Client: My target is large ribosomal subunit protein uL24 from the PVC group: MKMHVKRGDTVLVLSGADAGKTGKVLQVFPSQARAIVEGIRQVTRHLRKSQDYPKGAIIKKEAPLHVSKLKRQASAAKSVPPRPEKKAK

The starting nanobody, numbered sequentially rather than by an antibody scheme, is: QVKLEESGGGSVQTGGSLRLTCAASGRTSSISATGWFRQAPGKEREFVSGIRTRSNEEGYADSVKGRFTISRDNAKNTVDLQMNSLKPEDTAIYYCAATTNPRAHFRRRDFHYWGQGTQVTVSS

Folding the sequences together gives this model.
């Protein structure tokens, strides 16, 4: 699996609800082309009362996102202007 | 193997705060999760909070959510539990626990290494 990001990199989120945010890559999943980024896609799951959690519990975590949504943050040099032409984007 | 030592316990008034620290030594790289459990007299040891080593996944019992915050410092091999807005019902011996099972779900039986416990007493 080819990954342009690795654990410890600072990345910019390119799309989705967290677009424009940056964060540190905490973990990568090469087989799924996904990564966990600190502060990105934070979710809370509620666990019902059970033998393991007699009063119930919550789990907070960052959900993995596909690495195509991430740009390794090296510097402002990622300001490559759209081409041609302002790239059609 | 893995040795755990708790610190930061003590007595505090209702509404006060304490910060517990669990220091790990030995083969700490094998730890996949660290948790805090507590046991009041006459009661079973119960889950309080847990945190994964390789992600920011963290869990809280409903009785402490919003008041307690777990955190880790991988450089120091420590896990802290910040306890705010303490109540007399939080009085217990607090135990740090660790597991090397990467599929653990913060269940008491998943934890194989335990500290000696530190007393937390909350007075009215």
């Amino acid at each position: 699996m080819k990954m342009h990001v690795k654990r410890g990199d600072t990345v910019l989120v390119l799309s989705g609800a967290d677009a424009g945010k940056t964060g540190k890559v905490l973990q990568v999943f090469p087989s799924q082309a996904r990564a966990i980024v600190e502060g990105i896609r934070q979710v809370t799951r509620h666990l019902r009362k059970s033998q393991d959690y007699p009063k119930g519990a919550i789990i907070k975590k960052e959900a993995p996102l596909h690495v195509s949504k991430l740009k390794r943050q090296a510097s402002a040099a990622k300001s490559v202007p759209p081409r041609p032409e302002k790239k059609a984007k | 193997q893995v040795k755990l030592e708790e610190s930061g316990g003590g007595s505090v008034q209702t509404g006060g705060s304490l910060r517990l620290t669990c220091a790990a030594s030995g083969r700490t790289s094998s730890i996949s999760a660290t948790g805090w459990f507590r046991q009041a007299p006459g009661k079973e040891r119960e889950f309080v909070s847990g945190i994964r080593t390789r992600s920011n996944e963290e869990g809280y019992a409903d009785s402490v959510k919003g008041r307690f915050t777990i955190s880790r410092d991988n450089a120091k091999n420590t896990v802290d539990l910040q306890m705010n807005s303490l109540k007399p019902e939080d009085t217990a011996i607090y135990y740090c626990a660790a597991t090397t099972n990467p599929r653990a779900h913060f269940r008491r039986r998943d934890f194989h290494y335990w500290g000696q416990g530190t007393q937390v007493t909350v007075s009215s």

How does it sit?

Consultant: Every structure and outcome here is computed by a model, not measured. The binder's CDR2 and adjoining framework run along a target strand, with binder Glu58, Tyr60 and Asp62 making backbone hydrogen bonds to target Lys60, Ile58 and Gly56, respectively. In CDR3, Phe106 rests on target Ile59 and Arg107 on target Asp52.

Client: Take Arg54Asn, Ser55His and Gly59Leu in CDR2. Arg54 and Ser55 have no stable target contact, and Gly59 only grazes target Ile58 and Ile59. Predicted gain, loss or no change?

Consultant: A loss, so the start remains our reference, the best design so far. The variant has no reliable pose, and the three mutations' effects cannot be separated.

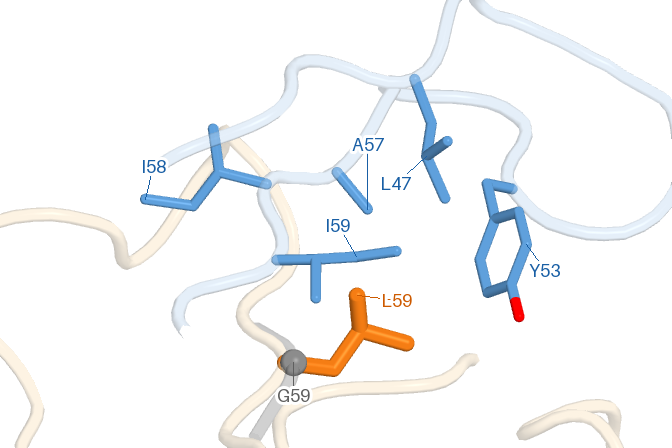
Gly59Leu near target Leu47, Tyr53, Ile58 and Ile59, with the old side chain gray, the new one orange and target residues blue. The close-ups each come from a single predicted structure, whose polar contacts are dashed; the text follows the consensus of the predictions, so the two can differ.

Client: Would Gly59Ile alone, at that same lightly touching position, be worth keeping?

Consultant: No, predicted binding falls sharply, and the pose becomes uncertain. Glycine probably allows a close approach or backbone shape that isoleucine disrupts.

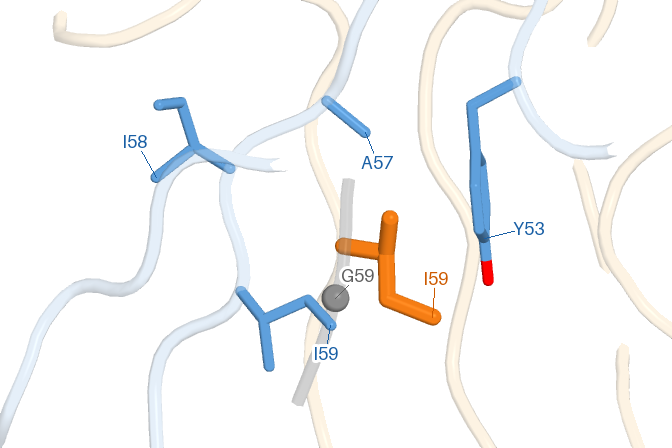
Gly59Ile near target Tyr53, Ala57, Ile58 and Ile59.

Client: Is Arg54Tyr with Glu58Pro and Gly59Leu an improvement? Of these CDR2 residues, only Glu58 has a firm contact, its backbone bond to target Lys60.

Consultant: No, it is predicted to be a large step backward, with no dependable pose. Proline lacks the amide hydrogen used in strand pairing, which may compound the loss of glycine.

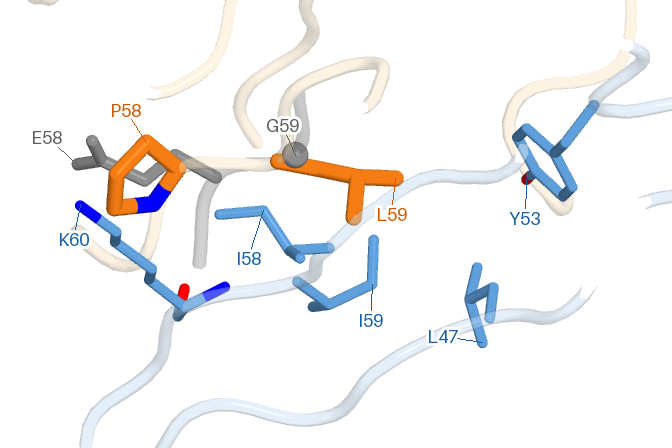
Gly59Leu and Glu58Pro laid onto the earlier pose, near target Ile58, Ile59 and Lys60.

Client: Does Glu58Trp alone, at that backbone-bonded position, make a worse binder?

Consultant: No, it is predicted to bind better and becomes the reference. Trp58 keeps the bond and lies against target Gln42, Lys60 and Glu62, while binder Ser63 meets target Lys55. The broad ring probably covers more surface without disturbing the pairing.

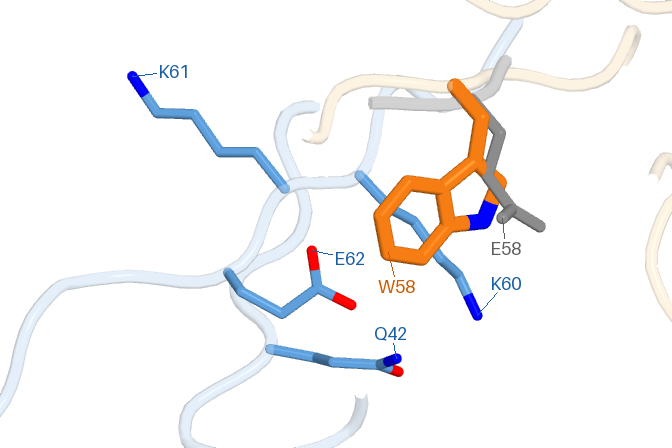
Glu58Trp near target Gln42, Lys60 and Glu62, with the old binder laid onto the new pose.

Client: Consider Ala33Leu in CDR1, Arg54Tyr in CDR2 and His105Phe in CDR3. Only His105 reaches the target, brushing its Tyr53. Gain, loss or no change?

Consultant: Essentially no predicted change, so the reference stays. Phe105 meets target Leu47 and binder Phe106 gains a backbone hydrogen bond to target Tyr53, while Leu33 and Tyr54 find no steady partner. Binder Ser63 and Arg107 lose contact with target Lys55 and Tyr53, perhaps offsetting those gains.

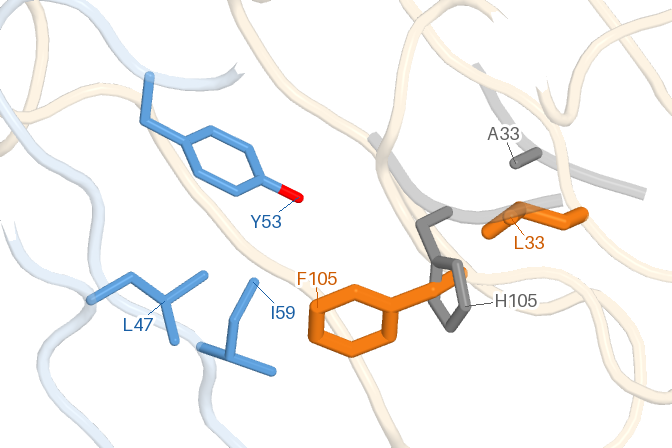
His105Phe and Ala33Leu, with target Leu47, Tyr53 and Ile59.

Client: Would Asn56Gly, Gly59Ser and Arg109Gly be worth adopting? In CDR2, Asn56 hydrogen-bonds to target Glu62 and Gly59 skims the strand. In CDR3, Arg109 forms a salt bridge with target Asp52.

Consultant: No, expected binding drops steeply, and no clear pose emerges. Removing two polar side chains that face acidic partners could be costly, but so could replacing Gly59.

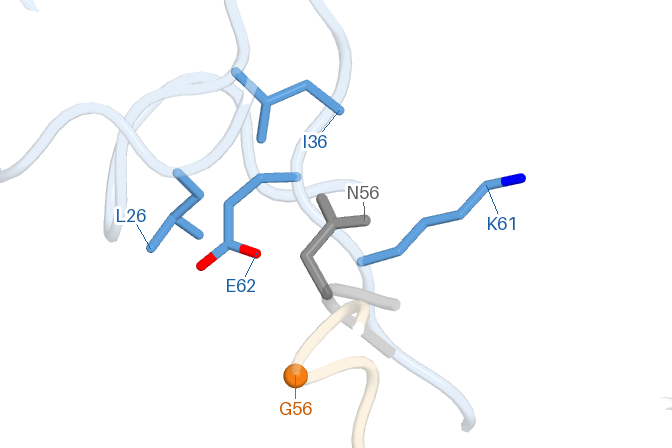
Asn56Gly laid onto the earlier pose, near target Leu26, Ile36, Lys61 and Glu62.

Client: Does Ser55Val with Trp58Glu and His105Phe improve on the reference? Ser55 has no steady partner, Trp58 covers target Gln42, Lys60 and Glu62, and His105 brushes target Tyr53.

Consultant: Yes, a large predicted improvement, making this the reference. Val55 nestles against target Gln27 and Ile36, Phe105 meets target Leu47, and the restored Glu58 keeps just its backbone bond. Binder Phe106 again bonds to target Tyr53, although binder Arg54 nears the like-charged target Arg7. Added hydrophobic contact is the likely benefit. Since the earlier Phe105 variant is neutral, Val55 may matter most, but no mutation is isolated here.

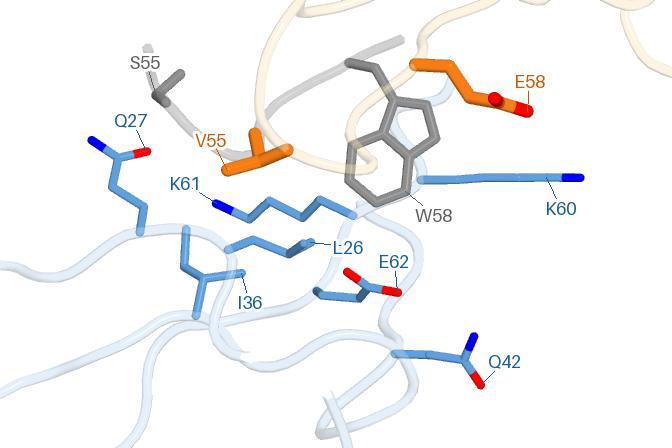
Trp58Glu and Ser55Val near target Gln27, Ile36, Gln42, Lys60 and Glu62.

Client: Is the binder worse after Gly59Asp and Phe105Leu? Gly59 still grazes target Ile58 and Ile59, and Phe105 leans on target Leu47.

Consultant: Yes, it is predicted to bind far worse and cannot be placed reliably. Aspartate may be unwelcome beside those isoleucines, and leucine may cover less than the ring does.

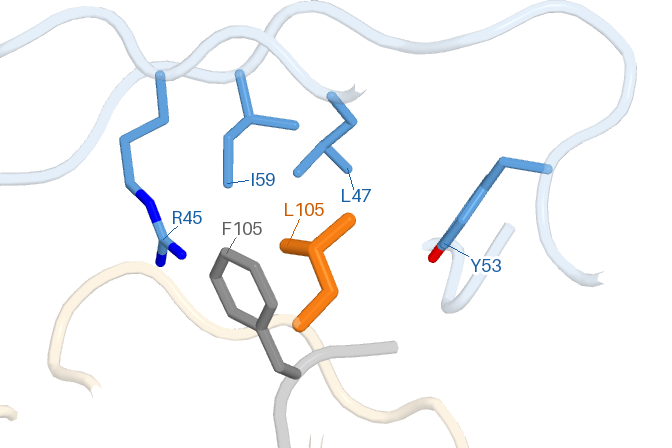
Phe105Leu near target Arg45, Leu47, Tyr53 and Ile59.

Client: Gain, loss or no change from Gly59Phe, at that grazing position, with Arg107Asn, where the CDR3 arginine rests on target Asp52?

Consultant: A large predicted loss. Phe59 reaches target Tyr53 and Ile59, while target Asp52 hydrogen-bonds with binder Asn107 and touches binder Phe105. But binder Asp62 loses target Gly56 and Ala57, and binder Val55 loses target Ile36. The ring may wedge the strands apart, costing more than it adds.

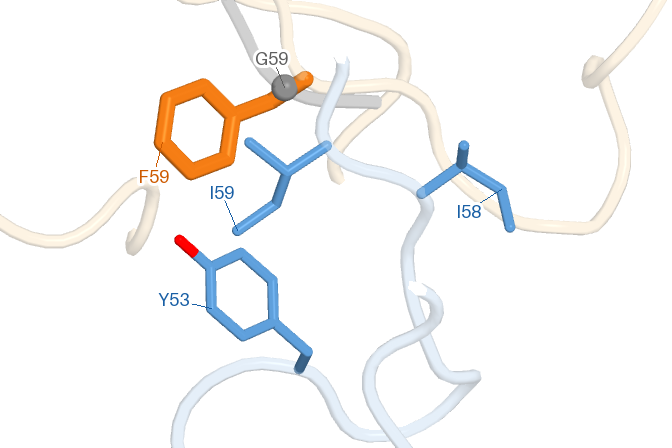
Gly59Phe near target Tyr53, Ile58 and Ile59.

Client: Binder Val55 sits against target Gln27 and Ile36. Would Val55Leu be worth keeping?

Consultant: Not especially; modelled binding barely changes, so valine stays. Leucine keeps target Ile36 and trades target Gln27 for Leu26, suggesting that this patch accepts either aliphatic shape.

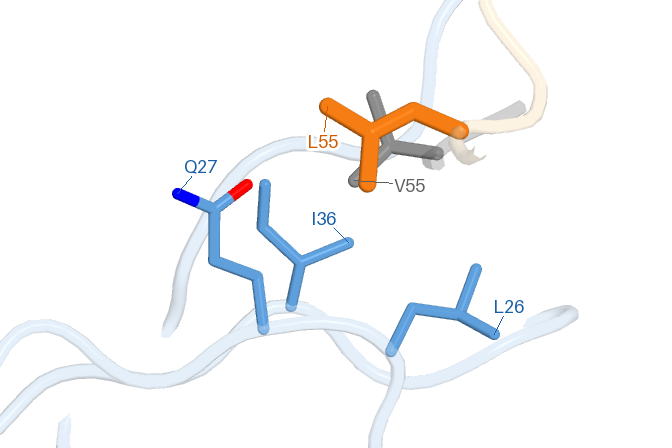
Val55Leu near target Leu26, Gln27 and Ile36.

Client: Is Val55Ile with Glu58Val and Arg107Asn an improvement? The old residues contact that same patch, the backbone of target Lys60 and target Asp52, respectively.

Consultant: No, it is a predicted step backward. Ile55 touches only target Ile36, Val58 keeps the backbone bond, and Asn107 stays on target Asp52 while hydrogen-bonding to target Tyr53. Losing a positive charge beside the aspartate may hurt, but the contacts single out no cause.

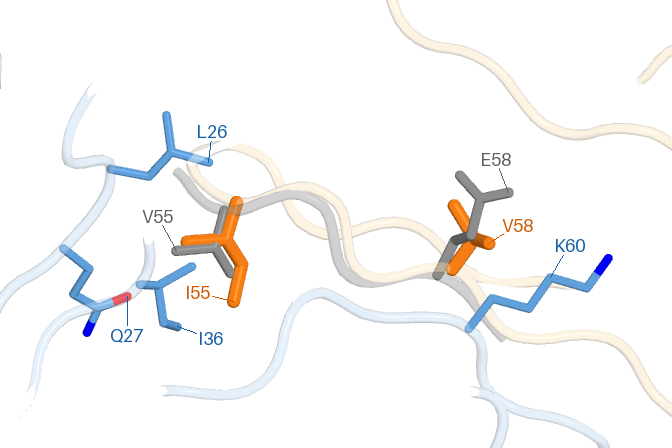
Val55Ile and Glu58Val near target Leu26, Gln27, Ile36 and Lys60.

Client: Binder Asn56 now hydrogen-bonds to target Glu38 and Glu62, while Gly59 skims the strand. Do Asn56Lys and Gly59Asn make binding worse?

Consultant: Yes, far worse in the prediction, with no trustworthy pose. Lysine's charge might suit the glutamates, yet it may miss asparagine's bonding geometry, or the glycine replacement may dominate.

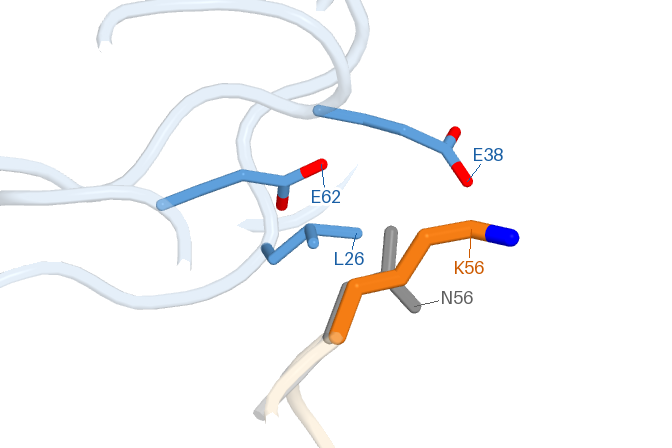
Asn56Lys laid onto the earlier pose, near target Leu26, Glu38 and Glu62.

Client: Binder Ala33 has no stable contact, while Phe106 rests on target Ile59 and makes a backbone hydrogen bond to target Tyr53. Gain, loss or no change from Ala33Leu with Phe106Tyr?

Consultant: A predicted gain, and both enter the reference. Tyr106 keeps those contacts and also presses against target Tyr53, though binder Glu46 loses its salt bridge to target Lys55. Leu33 stays off the target. Closer aromatic packing, support for the loops from leucine, or both could explain it.

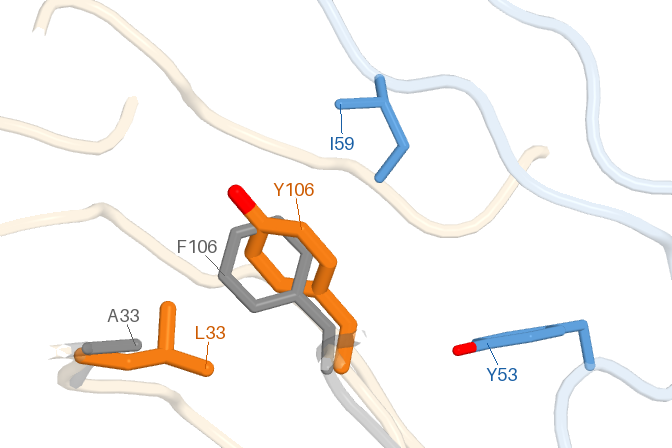
Phe106Tyr and Ala33Leu, with target Tyr53 and Ile59.

Client: Would Leu33Val, at that noncontacting CDR1 position, be worth adopting?

Consultant: No, computed binding declines greatly. Val33 has no steady target contact either, but CDR3 rearranges: Phe105 gives up target Leu47 to binder Tyr106, which loses target Ile59 and its bond to target Tyr53. New framework contacts with target Asp52 and Pro54 do not compensate. Leucine may support CDR3 in a way that beta-branched valine cannot, although alanine also permits the reference's CDR3 contacts, so size alone is an unlikely explanation.

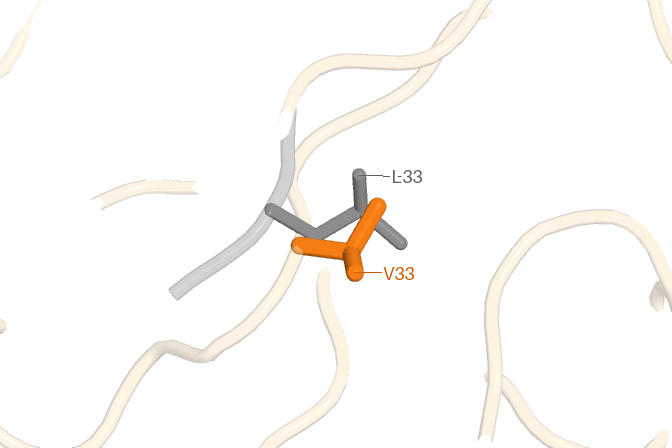
Leu33Val, with no target residue close enough to be drawn.

Client: His112 in CDR3 also lacks a steady target partner. Is His112Asp an improvement?

Consultant: No, it is predicted to be on par, and histidine stays. Aspartate finds no partner either, so the position probably matters little to the interface.

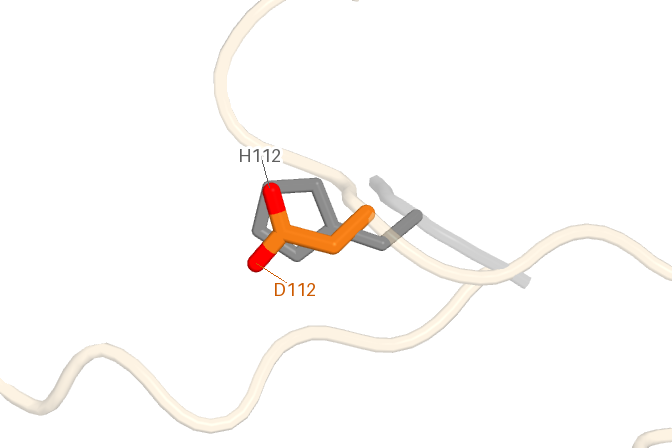
His112Asp, with no target residue close enough to be drawn.

Client: Is the binder worse after Asn56Gln and Arg107Leu? Asn56 bonds to target Glu38 and Glu62, and Arg107 lies against target Asp52.

Consultant: Yes, it is expected to bind much worse. Gln56 touches target Leu26 and Glu62, pairing with the latter's backbone, but the bond to target Glu38 is gone. Leu107 contacts target Asp52 and Tyr53. The longer amide may fit poorly, and leucine offers the aspartate no countercharge.

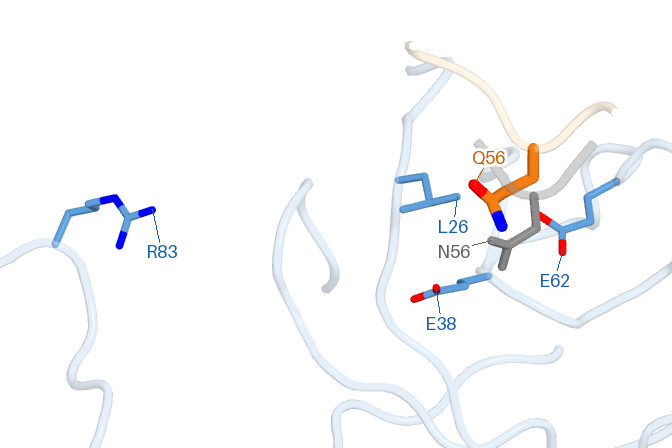
Asn56Gln near target Leu26, Glu38, Glu62 and Arg83.

Client: Gain, loss or no change from Asn56Tyr and Gly59Trp, replacing the glutamate-bonded asparagine and the glycine that skims the strand?

Consultant: A large predicted loss. Tyr56 spreads over target Gln42, Lys60, Lys61 and Glu62, and Trp59 over target Leu47, Tyr53 and Ile59. However, the pose shifts: binder Glu57 and Phe105 both lose target Ile59, and Phe105 also loses target Leu47. The bulky rings seem to displace better contacts.

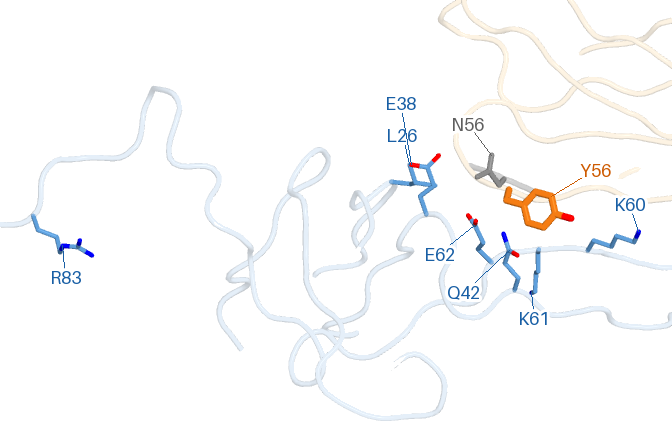
Asn56Tyr near target Glu38, Gln42, Lys60, Lys61 and Glu62.

Client: Which design is best overall?

Consultant: The reference carrying Ala33Leu, Ser55Val, His105Phe and Phe106Tyr. It has a confidently modelled interface and is predicted to bind far better than the start: QVKLEESGGGSVQTGGSLRLTCAASGRTSSISLTGWFRQAPGKEREFVSGIRTRVNEEGYADSVKGRFTISRDNAKNTVDLQMNSLKPEDTAIYYCAATTNPRAFYRRRDFHYWGQGTQVTVSS

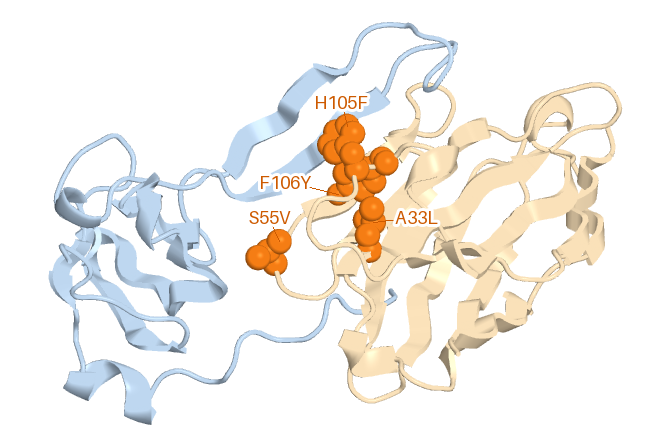
The whole final complex, with the target pale blue, the binder pale orange and side chains that differ from the start as orange spheres.

Client: So what does this target want from a binder?

Consultant: The predictions favor backbone pairing through binder positions 58, 60 and 62, with glycine at 59. Position 58 accepts glutamate, and tryptophan helps in the starting design. Nearby, they favor valine or leucine at binder 55 against target Ile36, and asparagine at binder 56 for target Glu38 and Glu62. In CDR3, they favor aromatic Phe105 and Tyr106 over target Leu47, Tyr53 and Ile59, with binder Arg107 and Arg109 beside target Asp52 and binder Leu33 as possible indirect support.

They argue against valine at binder 33 and against replacing binder Asn56 or either of those arginines, though these three positions change only alongside others. Above all, they favor leaving binder Gly59 alone: every variant that replaces it, with a small side chain or a large one, is predicted to bind worse, even when it adds contacts.